Fitting a minibinder to a nuclear transport factor 2 family protein

A glutamate flanked by two prolines marks one loop of a nuclear transport factor 2 family protein from a Chloroflexota bacterium. That protein is the target here, and its glutamate places a negative charge among largely nonpolar neighbours.

The target sequence is: MRAPHLSPVVTSAAEVVKAALDALEARDWDGFASRLHPDVVHRTPGVPEPILGRDAFIMISQQAVARAPDVSFEIERLVTEGDTVVVIGEWTFTGADGRVRQPSVSVIDLQDGLIWRDLEYLGLAT

The starting binder, 66 residues long, is: MSLEETFEKMLNEFKELKKNKSSELKIYIARIMISYFIFNLKMGPSEKSRKLAEEFDKELQKVIKE

This is the structural model for those sequences.
Amino acid sequence: MRAPHLSPVVTSAAEVVKAALDALEARDWDGFASRLHPDVVHRTPGVPEPILGRDAFIMISQQAVARAPDVSFEIERLVTEGDTVVVIGEWTFTGADGRVRQPSVSVIDLQDGLIWRDLEYLGLAT
Amino acid sequence: MSLEETFEKMLNEFKELKKNKSSELKIYIARIMISYFIFNLKMGPSEKSRKLAEEFDKELQKVIKE
Repeated sequence: MRAPHLSPVVTSAAEVVKAALDALEARDWDGFASRLHPDVVHRTPGVPEPILGRDAFIMISQQAVARAPDVSFEIERLVTEGDTVVVIGEWTFTGADGRVRQPSVSVIDLQDGLIWRDLEYLGLAT
Repeated sequence: MSLEETFEKMLNEFKELKKNKSSELKIYIARIMISYFIFNLKMGPSEKSRKLAEEFDKELQKVIKE
């Protein structure tokens, strides 16, 4: 048993985002969901519809993994200022024509220590 | 399964959800999944796939407006 009674641990914005990505990598949906604000909004420029709310975000993420079970995200860099985290990295997965590598930059804002807004720019896949 | 067959199946599921007046969440998720499918084709390397994406987008917009 961990003994956190000494003092509350203040988790930084970067630690919250890293933990969410680790949970996704592990397919730990409860861990992933626990780091999302109930009213989270995810947007990808070029996709007209935002993903609205934690339930939708989890369901869409699960469907994306089902379509590409080996999908993985590799963090290249995190830049943090206050409650904003910029995640620079790369999605990799096996698509219909072989391995796919797709660069990504997400600008993530936290509210109440939870992921609240995620603006994800996806680059050209190779 | 071809890109055309994949799109047709996704679009028919979306149509059936709307026709049956399923939950707003299920209808919206089905729409979003098609939009990401189209986006991935637009961002891919094949000119054929990018042209198909434009056709698929037109068809999706018609169903959204029905």

The binder's second helix supplies most of the starting interface. It meets the loop carrying that glutamate, Glu49, the target helix around Ile60, and the target's tail from Leu122 onward. All effects on binding described here, like the structures behind them, are computed predictions, not laboratory measurements. Each step changes the best design so far, called the reference, and is compared with it.

Step 1, Asn40Met in the binder's second helix, is predicted to stabilize the complex. The asparagine only grazes target Gln102, whereas methionine rests against both Gln102 and Phe93. A longer, nonpolar side chain probably suits that aromatic neighbour. Met40 is carried forward.

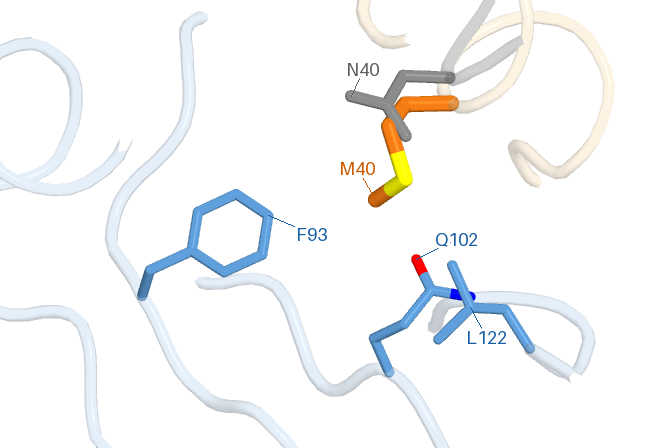
Asn40Met beside target Phe93, Gln102 and Leu122, with the old side chain gray, the new one orange and target residues blue. These views use one predicted model apiece and draw its polar contacts as dashes; the text counts only contacts that most of the models share.

Step 2 makes Ile32Val/Ser35His in the same helix, and computed binding goes up. Valine keeps isoleucine's contact with target Ile60 but lets go of Glu49. Where serine hardly reaches the target loop, histidine lies against Pro48 and Glu49 and hydrogen bonds to the glutamate. That bond is a plausible source of the gain, though the changes are not separated. Both join the reference.

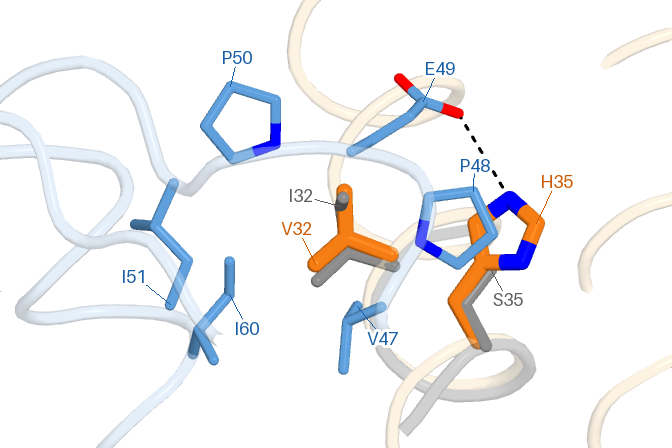
Ile32Val/Ser35His with target Val47 through Ile51 and Ile60.

Step 3, Met10Tyr/Tyr28Val/Ile29Trp, scores far below the reference. No reliable bound arrangement emerges, so only the old contacts can be read. Binder Met10, in the first helix, leans on target Arg67, Tyr28 hydrogen bonds to the backbone of target Pro50 and Leu52, and Ile29 sits against target Met59 and Ile60. Valine cannot make those side-chain bonds, and tryptophan may be too bulky.

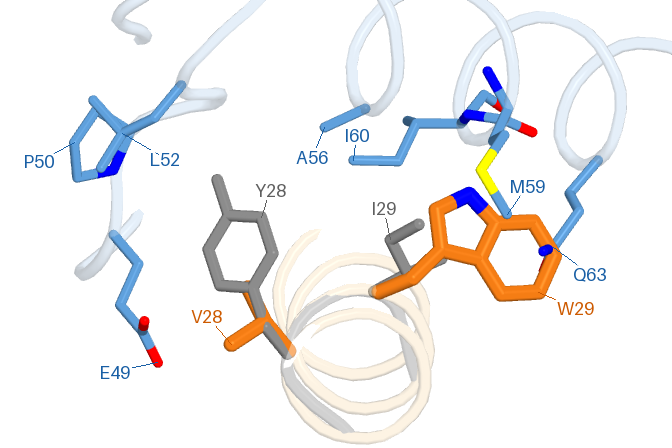
Ile29Trp and Tyr28Val laid onto the earlier design's pose, near target Pro50, Leu52, Met59 and Ile60.

Step 4 is Leu3Asn, early in the first helix, and it is predicted to strengthen binding. Leucine contacts target Ala96, while asparagine only brushes Ala96 and Asp97. Farther off, binder Leu25 gains a contact with target Met59. These shifts do not clearly explain the improvement, but Asn3 stays.

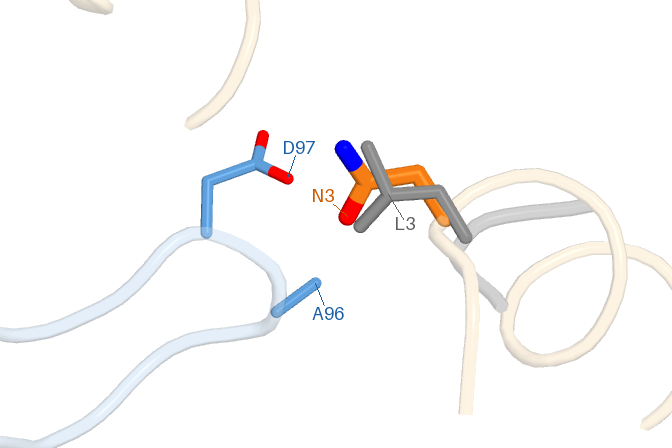
Leu3Asn beside target Ala96 and Asp97.

With Leu25Ile, step 5 leaves computed binding about level. Near the start of the second helix, leucine rests on target Met59, which its differently branched isomer scarcely reaches. That contact seems to matter little, and the reference keeps leucine.

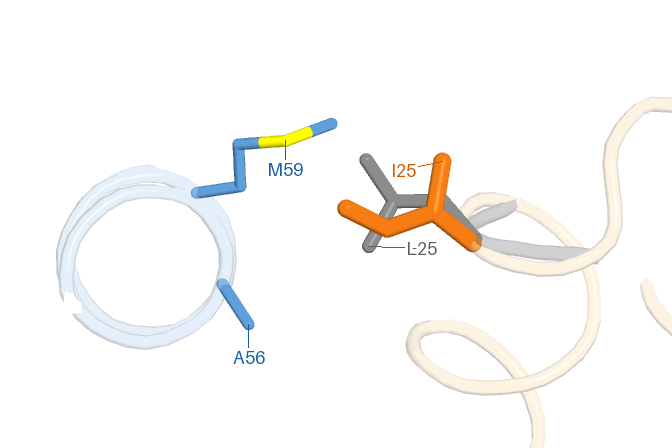
Leu25Ile beside target Ala56 and Met59.

Step 6, Met1Tyr/Met10Leu/Phe39Leu, is predicted to destabilize the complex greatly. The ring of binder Phe39 spans target Thr44, Gly46, Val47 and Leu122, and leucine retains only Val47. Binder Leu10 nearly loses target Arg67, the bond from His35 to target Glu49 disappears, and position 1 remains marginal. Losing the broad aromatic surface is a likely cost, though not the only candidate.

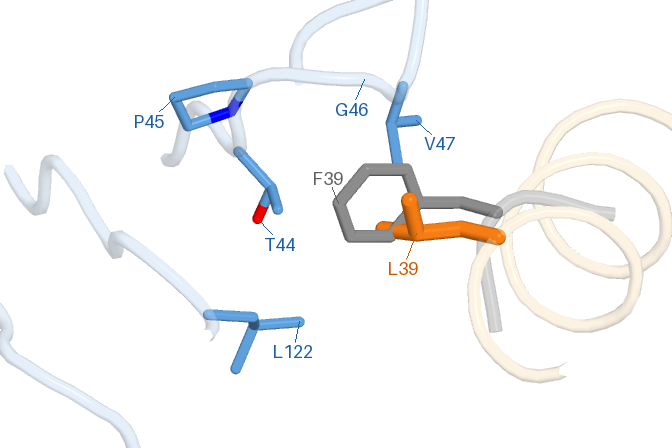
Phe39Leu with target Thr44 through Val47 and Leu122.

In step 7, Tyr36Leu/Phe39Lys/Met40Asn sends computed binding sharply down. Binder Tyr36 hydrogen bonds to target His42 and Thr44 and nestles against Thr44, Val47 and Ile51, while leucine reaches just Val47. Lys39 adds a bond to the backbone of target Pro45 but gives up Gly46 and Leu122, and Asn40 undoes step 1. Three neighbouring positions lose packing together, so the blame cannot be divided.

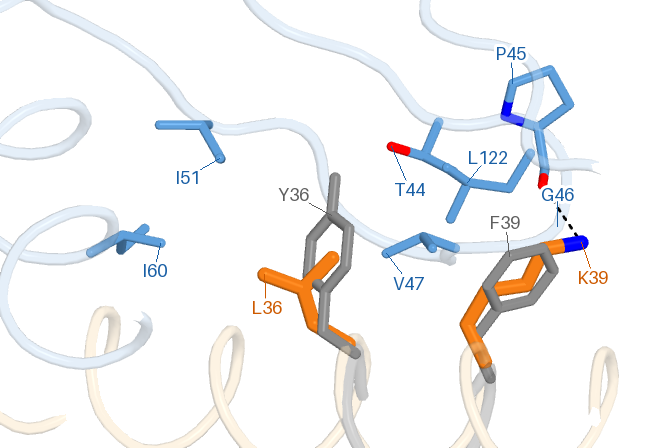
Phe39Lys and Tyr36Leu near target Thr44, Pro45, Val47, Ile51 and Leu122.

Step 8, Leu25Trp/Val32Arg, is predicted to weaken binding greatly. Both new side chains actually touch more of the target. Tryptophan adds Asp55 and Ala56, and arginine extends from Ile60 to Val47, Glu49 and Ile51, bonding to the Glu49 backbone. Meanwhile binder Tyr36 loses its hydrogen bonds and Ile29 loses target Met59. A long, charged side chain in this mostly nonpolar spot may disturb its neighbours.

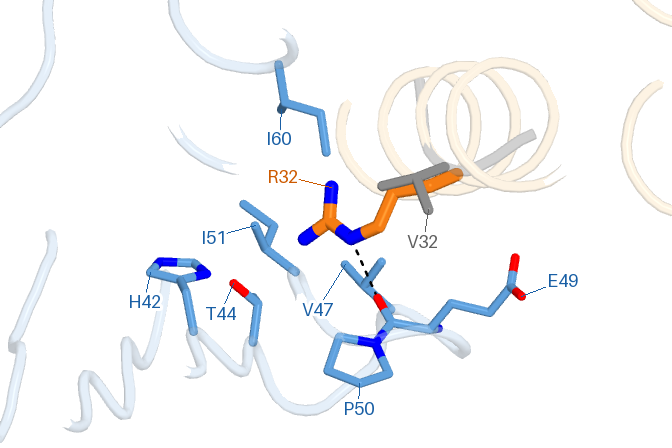
Val32Arg among target Val47, Glu49, Ile51 and Ile60.

Step 9 combines Met10Arg/Ile29Val/Met40Glu and scores below the reference. Arg10 brings a positive charge close to target Arg67, and Glu40 abandons Phe93 and Gln102 on the target without finding another steady partner. Either could hurt. Val29 looks less suspect, since it keeps target Met59 and Ile60 and adds Ala56.

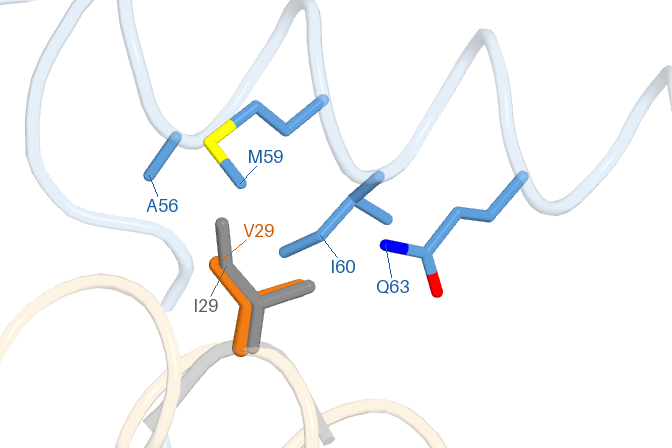
Ile29Val with target Ala56, Met59, Ile60 and Gln63.

For step 10, Glu13Tyr/Tyr36Leu/Met43Tyr, computed binding goes down steeply. Position 13 has no lasting target contact either way, and Leu36 again keeps only target Val47. At the end of the second helix, Tyr43 preserves methionine's backbone hydrogen bond with target Ala125 but not its packing against Gly123 and Leu124. The losses at 36 and 43 are the likelier causes.

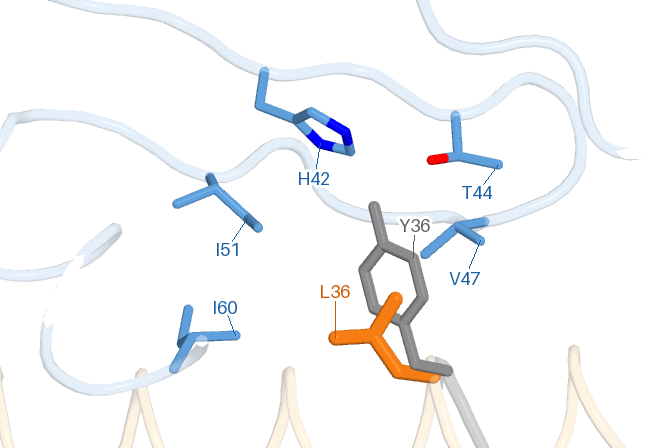
Tyr36Leu near target His42, Thr44, Val47 and Ile51.

Step 11, Arg31Met/Met33Arg/Phe39Leu, is predicted to destabilize the complex severely, and the binder cannot be placed with confidence. The changes remove Arg31's salt bridge to target Glu49, put a charge where Met33 meets target Ile60 and Gln63, and take away the Phe39 ring. Any of these might contribute.

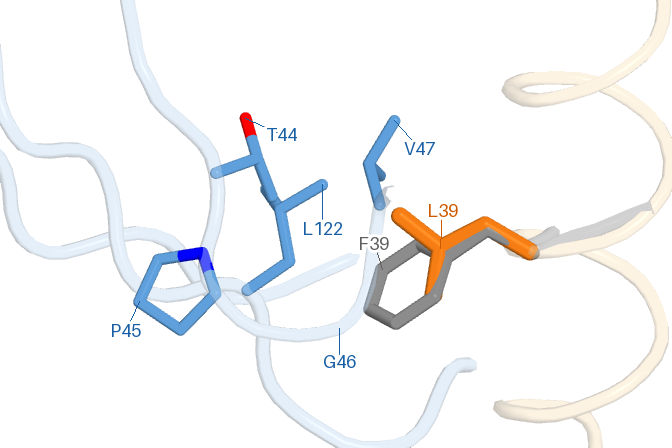
Phe39Leu laid onto the earlier design's pose, with target Thr44 through Val47 and Leu122.

Step 12 makes the single change Met43Glu and scores far below the reference. Methionine's contacts with target Gly123, Leu124 and Ala125 vanish, glutamate makes no steady replacement, and the binder sits differently. This uncharged stretch of the tail apparently suits a nonpolar side chain much better than a carboxylate.

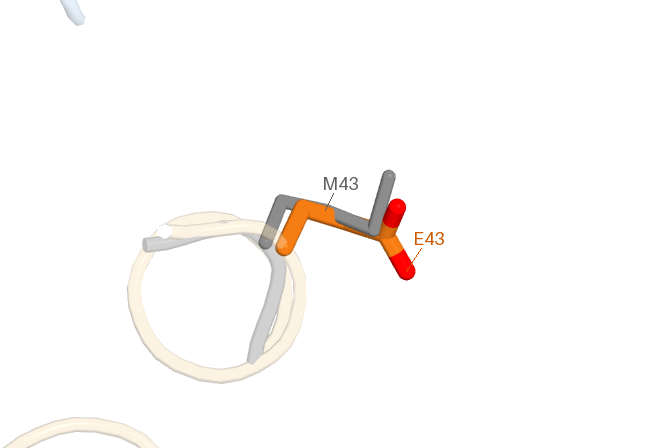
Met43Glu, with the old binder laid onto the new pose.

Step 13, Tyr36Phe, scores about the same as the reference. Removing the hydroxyl ends the hydrogen bonds to target His42 and Thr44, yet the ring still lies against both, along with Val47 and Ile51. Those bonds therefore appear dispensable. The reference is unchanged.

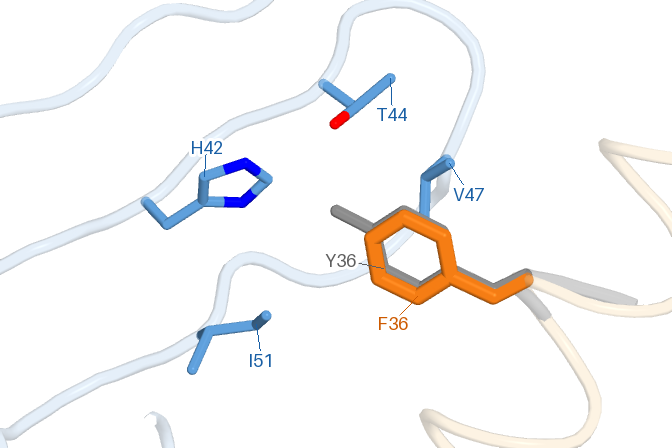
Tyr36Phe with target His42, Thr44, Val47 and Ile51.

Step 14, Met10Glu/His35Leu, is predicted to weaken binding drastically, leaving no trustworthy pose. Glutamate might seem a natural partner for target Arg67, but no such pairing can be confirmed. Leucine cannot replace histidine's hydrogen bond to target Glu49, which may account for part of the loss.

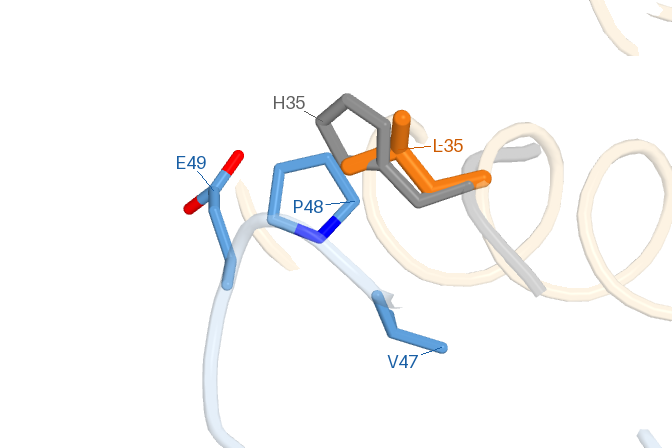
His35Leu laid onto the earlier design's pose, beside target Val47, Pro48 and Glu49.

In step 15, His35Arg alone brings computed binding down. Arginine still lies against target Pro48 and Glu49, and it trades histidine's hydrogen bond for a salt bridge. The contacts do not explain the decline, although the compact ring may simply fit this loop better.

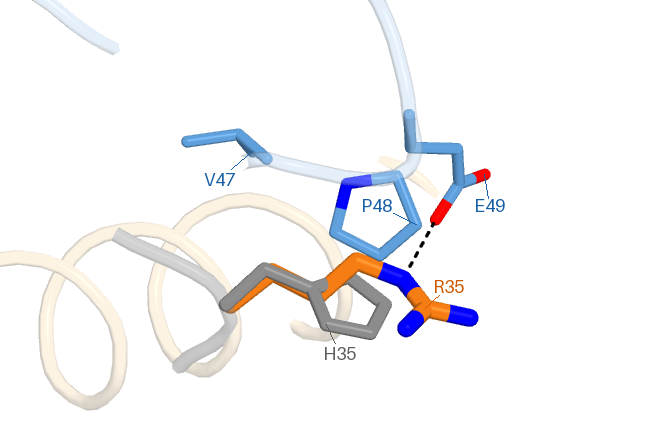
His35Arg beside target Val47, Pro48 and Glu49.

Step 16, His35Arg/Tyr36Asn, scores far below the reference. Arginine forms the same salt bridge, while asparagine loses tyrosine's bonds and packing and merely skims target Val47 and Ile60. The drop exceeds that of step 15, which points to an added cost from Asn36 in this setting.

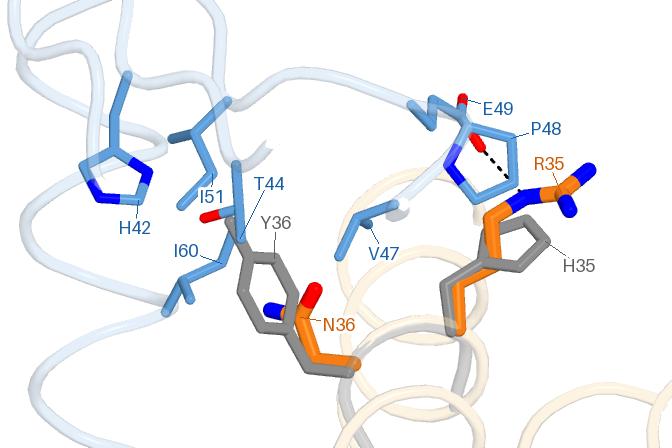
His35Arg/Tyr36Asn near target His42, Thr44, Val47, Glu49 and Ile60.

With Met10Gln/Phe39His, step 17 is predicted to destabilize the complex greatly. There is no dependable pose to inspect. Both replacements are more polar, and histidine may serve poorly where phenylalanine covers target Val47 and Leu122, though the change beside target Arg67 could also matter.

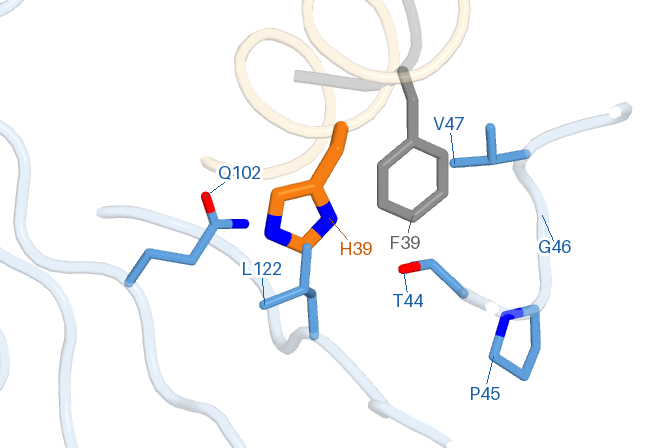
Phe39His laid onto the earlier design's pose, near target Thr44, Gly46, Val47 and Leu122.

Step 18, Ile29Val/Met33Ser/Tyr36Glu, is predicted to strengthen binding. Val29 adds target Ala56, and Ser33 exchanges methionine's packing against target Ile60 and Gln63 for a hydrogen bond to Gln63. Binder Leu25 and Tyr28 also settle onto Ala56, with Tyr28 now resting on target Leu52 too. Glu36, however, only grazes tyrosine's former partners, and Met40 loses target Gln102. Smaller side chains at 29 and 33 may let the helices fit more closely and offset those losses, but no change is isolated. All three are carried forward.

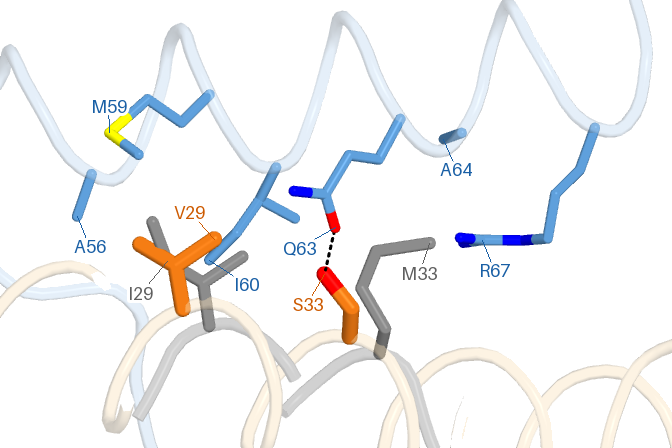
Ile29Val and Met33Ser with target Ala56, Met59, Ile60 and Gln63.

Step 19, Leu25Glu/Gly44Ser, leaves computed binding essentially unchanged. Glu25 keeps target Met59 but loses Ala56 and approaches the like-charged Asp55. In the loop after the second helix, Ser44 drops glycine's faint contact with target Ala125. Binder Ser49 gains a hydrogen bond to target Asp97, while Tyr28 stops packing against target Leu52. These effects may cancel, and neither change is kept.

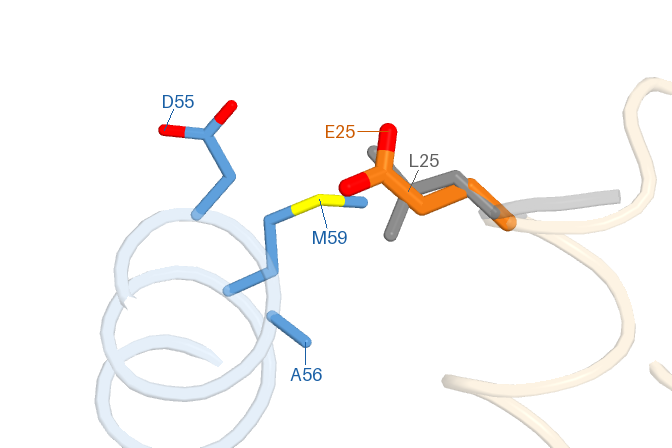
Leu25Glu beside target Asp55, Ala56 and Met59.

The best design comes from step 18 and scores far above the start, with a confidently predicted interface. It carries Leu3Asn/Ile29Val/Ile32Val/Met33Ser/Ser35His/Tyr36Glu/Asn40Met.

Its sequence is: MSNEETFEKMLNEFKELKKNKSSELKIYVARVSIHEFIFMLKMGPSEKSRKLAEEFDKELQKVIKE

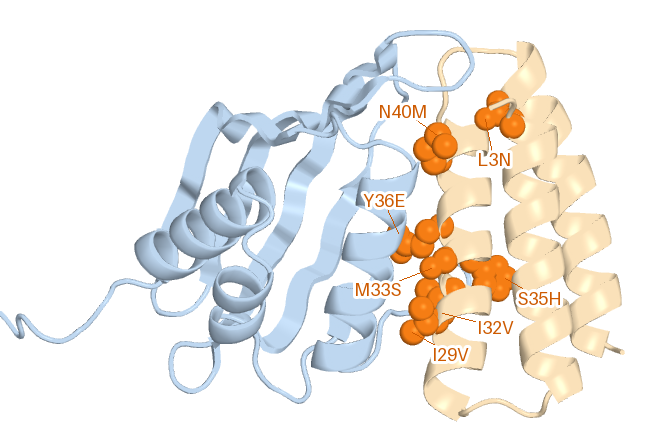
The final complex, with the target pale blue, the binder pale orange and side chains that differ from the start as orange spheres.

Against this target, the predictions favor a helix with nonpolar side chains at one end: Met40 against target Phe93, Met43 along target Gly123 and Leu124, and Phe39 between the target loop and Leu122. Single changes support both methionines. Every design lacking Phe39 scores far lower, though each has other changes too. At target Glu49, the favored arrangement is a salt bridge from Arg31 and a hydrogen bond from His35, with Tyr28 bonding to the nearby target backbone. Facing the target helix, it is compact Val29, Val32 and Ser33, with Met10 on target Arg67.

Asparagine is preferred to leucine at binder position 3, and position 25 tolerates some variation. Position 36 seems to depend on context, accepting either tyrosine or phenylalanine, and glutamate alongside smaller residues at 29 and 33. The predictions argue against glutamate at 43, arginine at 35 and, less directly, leucine or asparagine at 36, a long charged residue at 32, and giving up the phenylalanine at 39.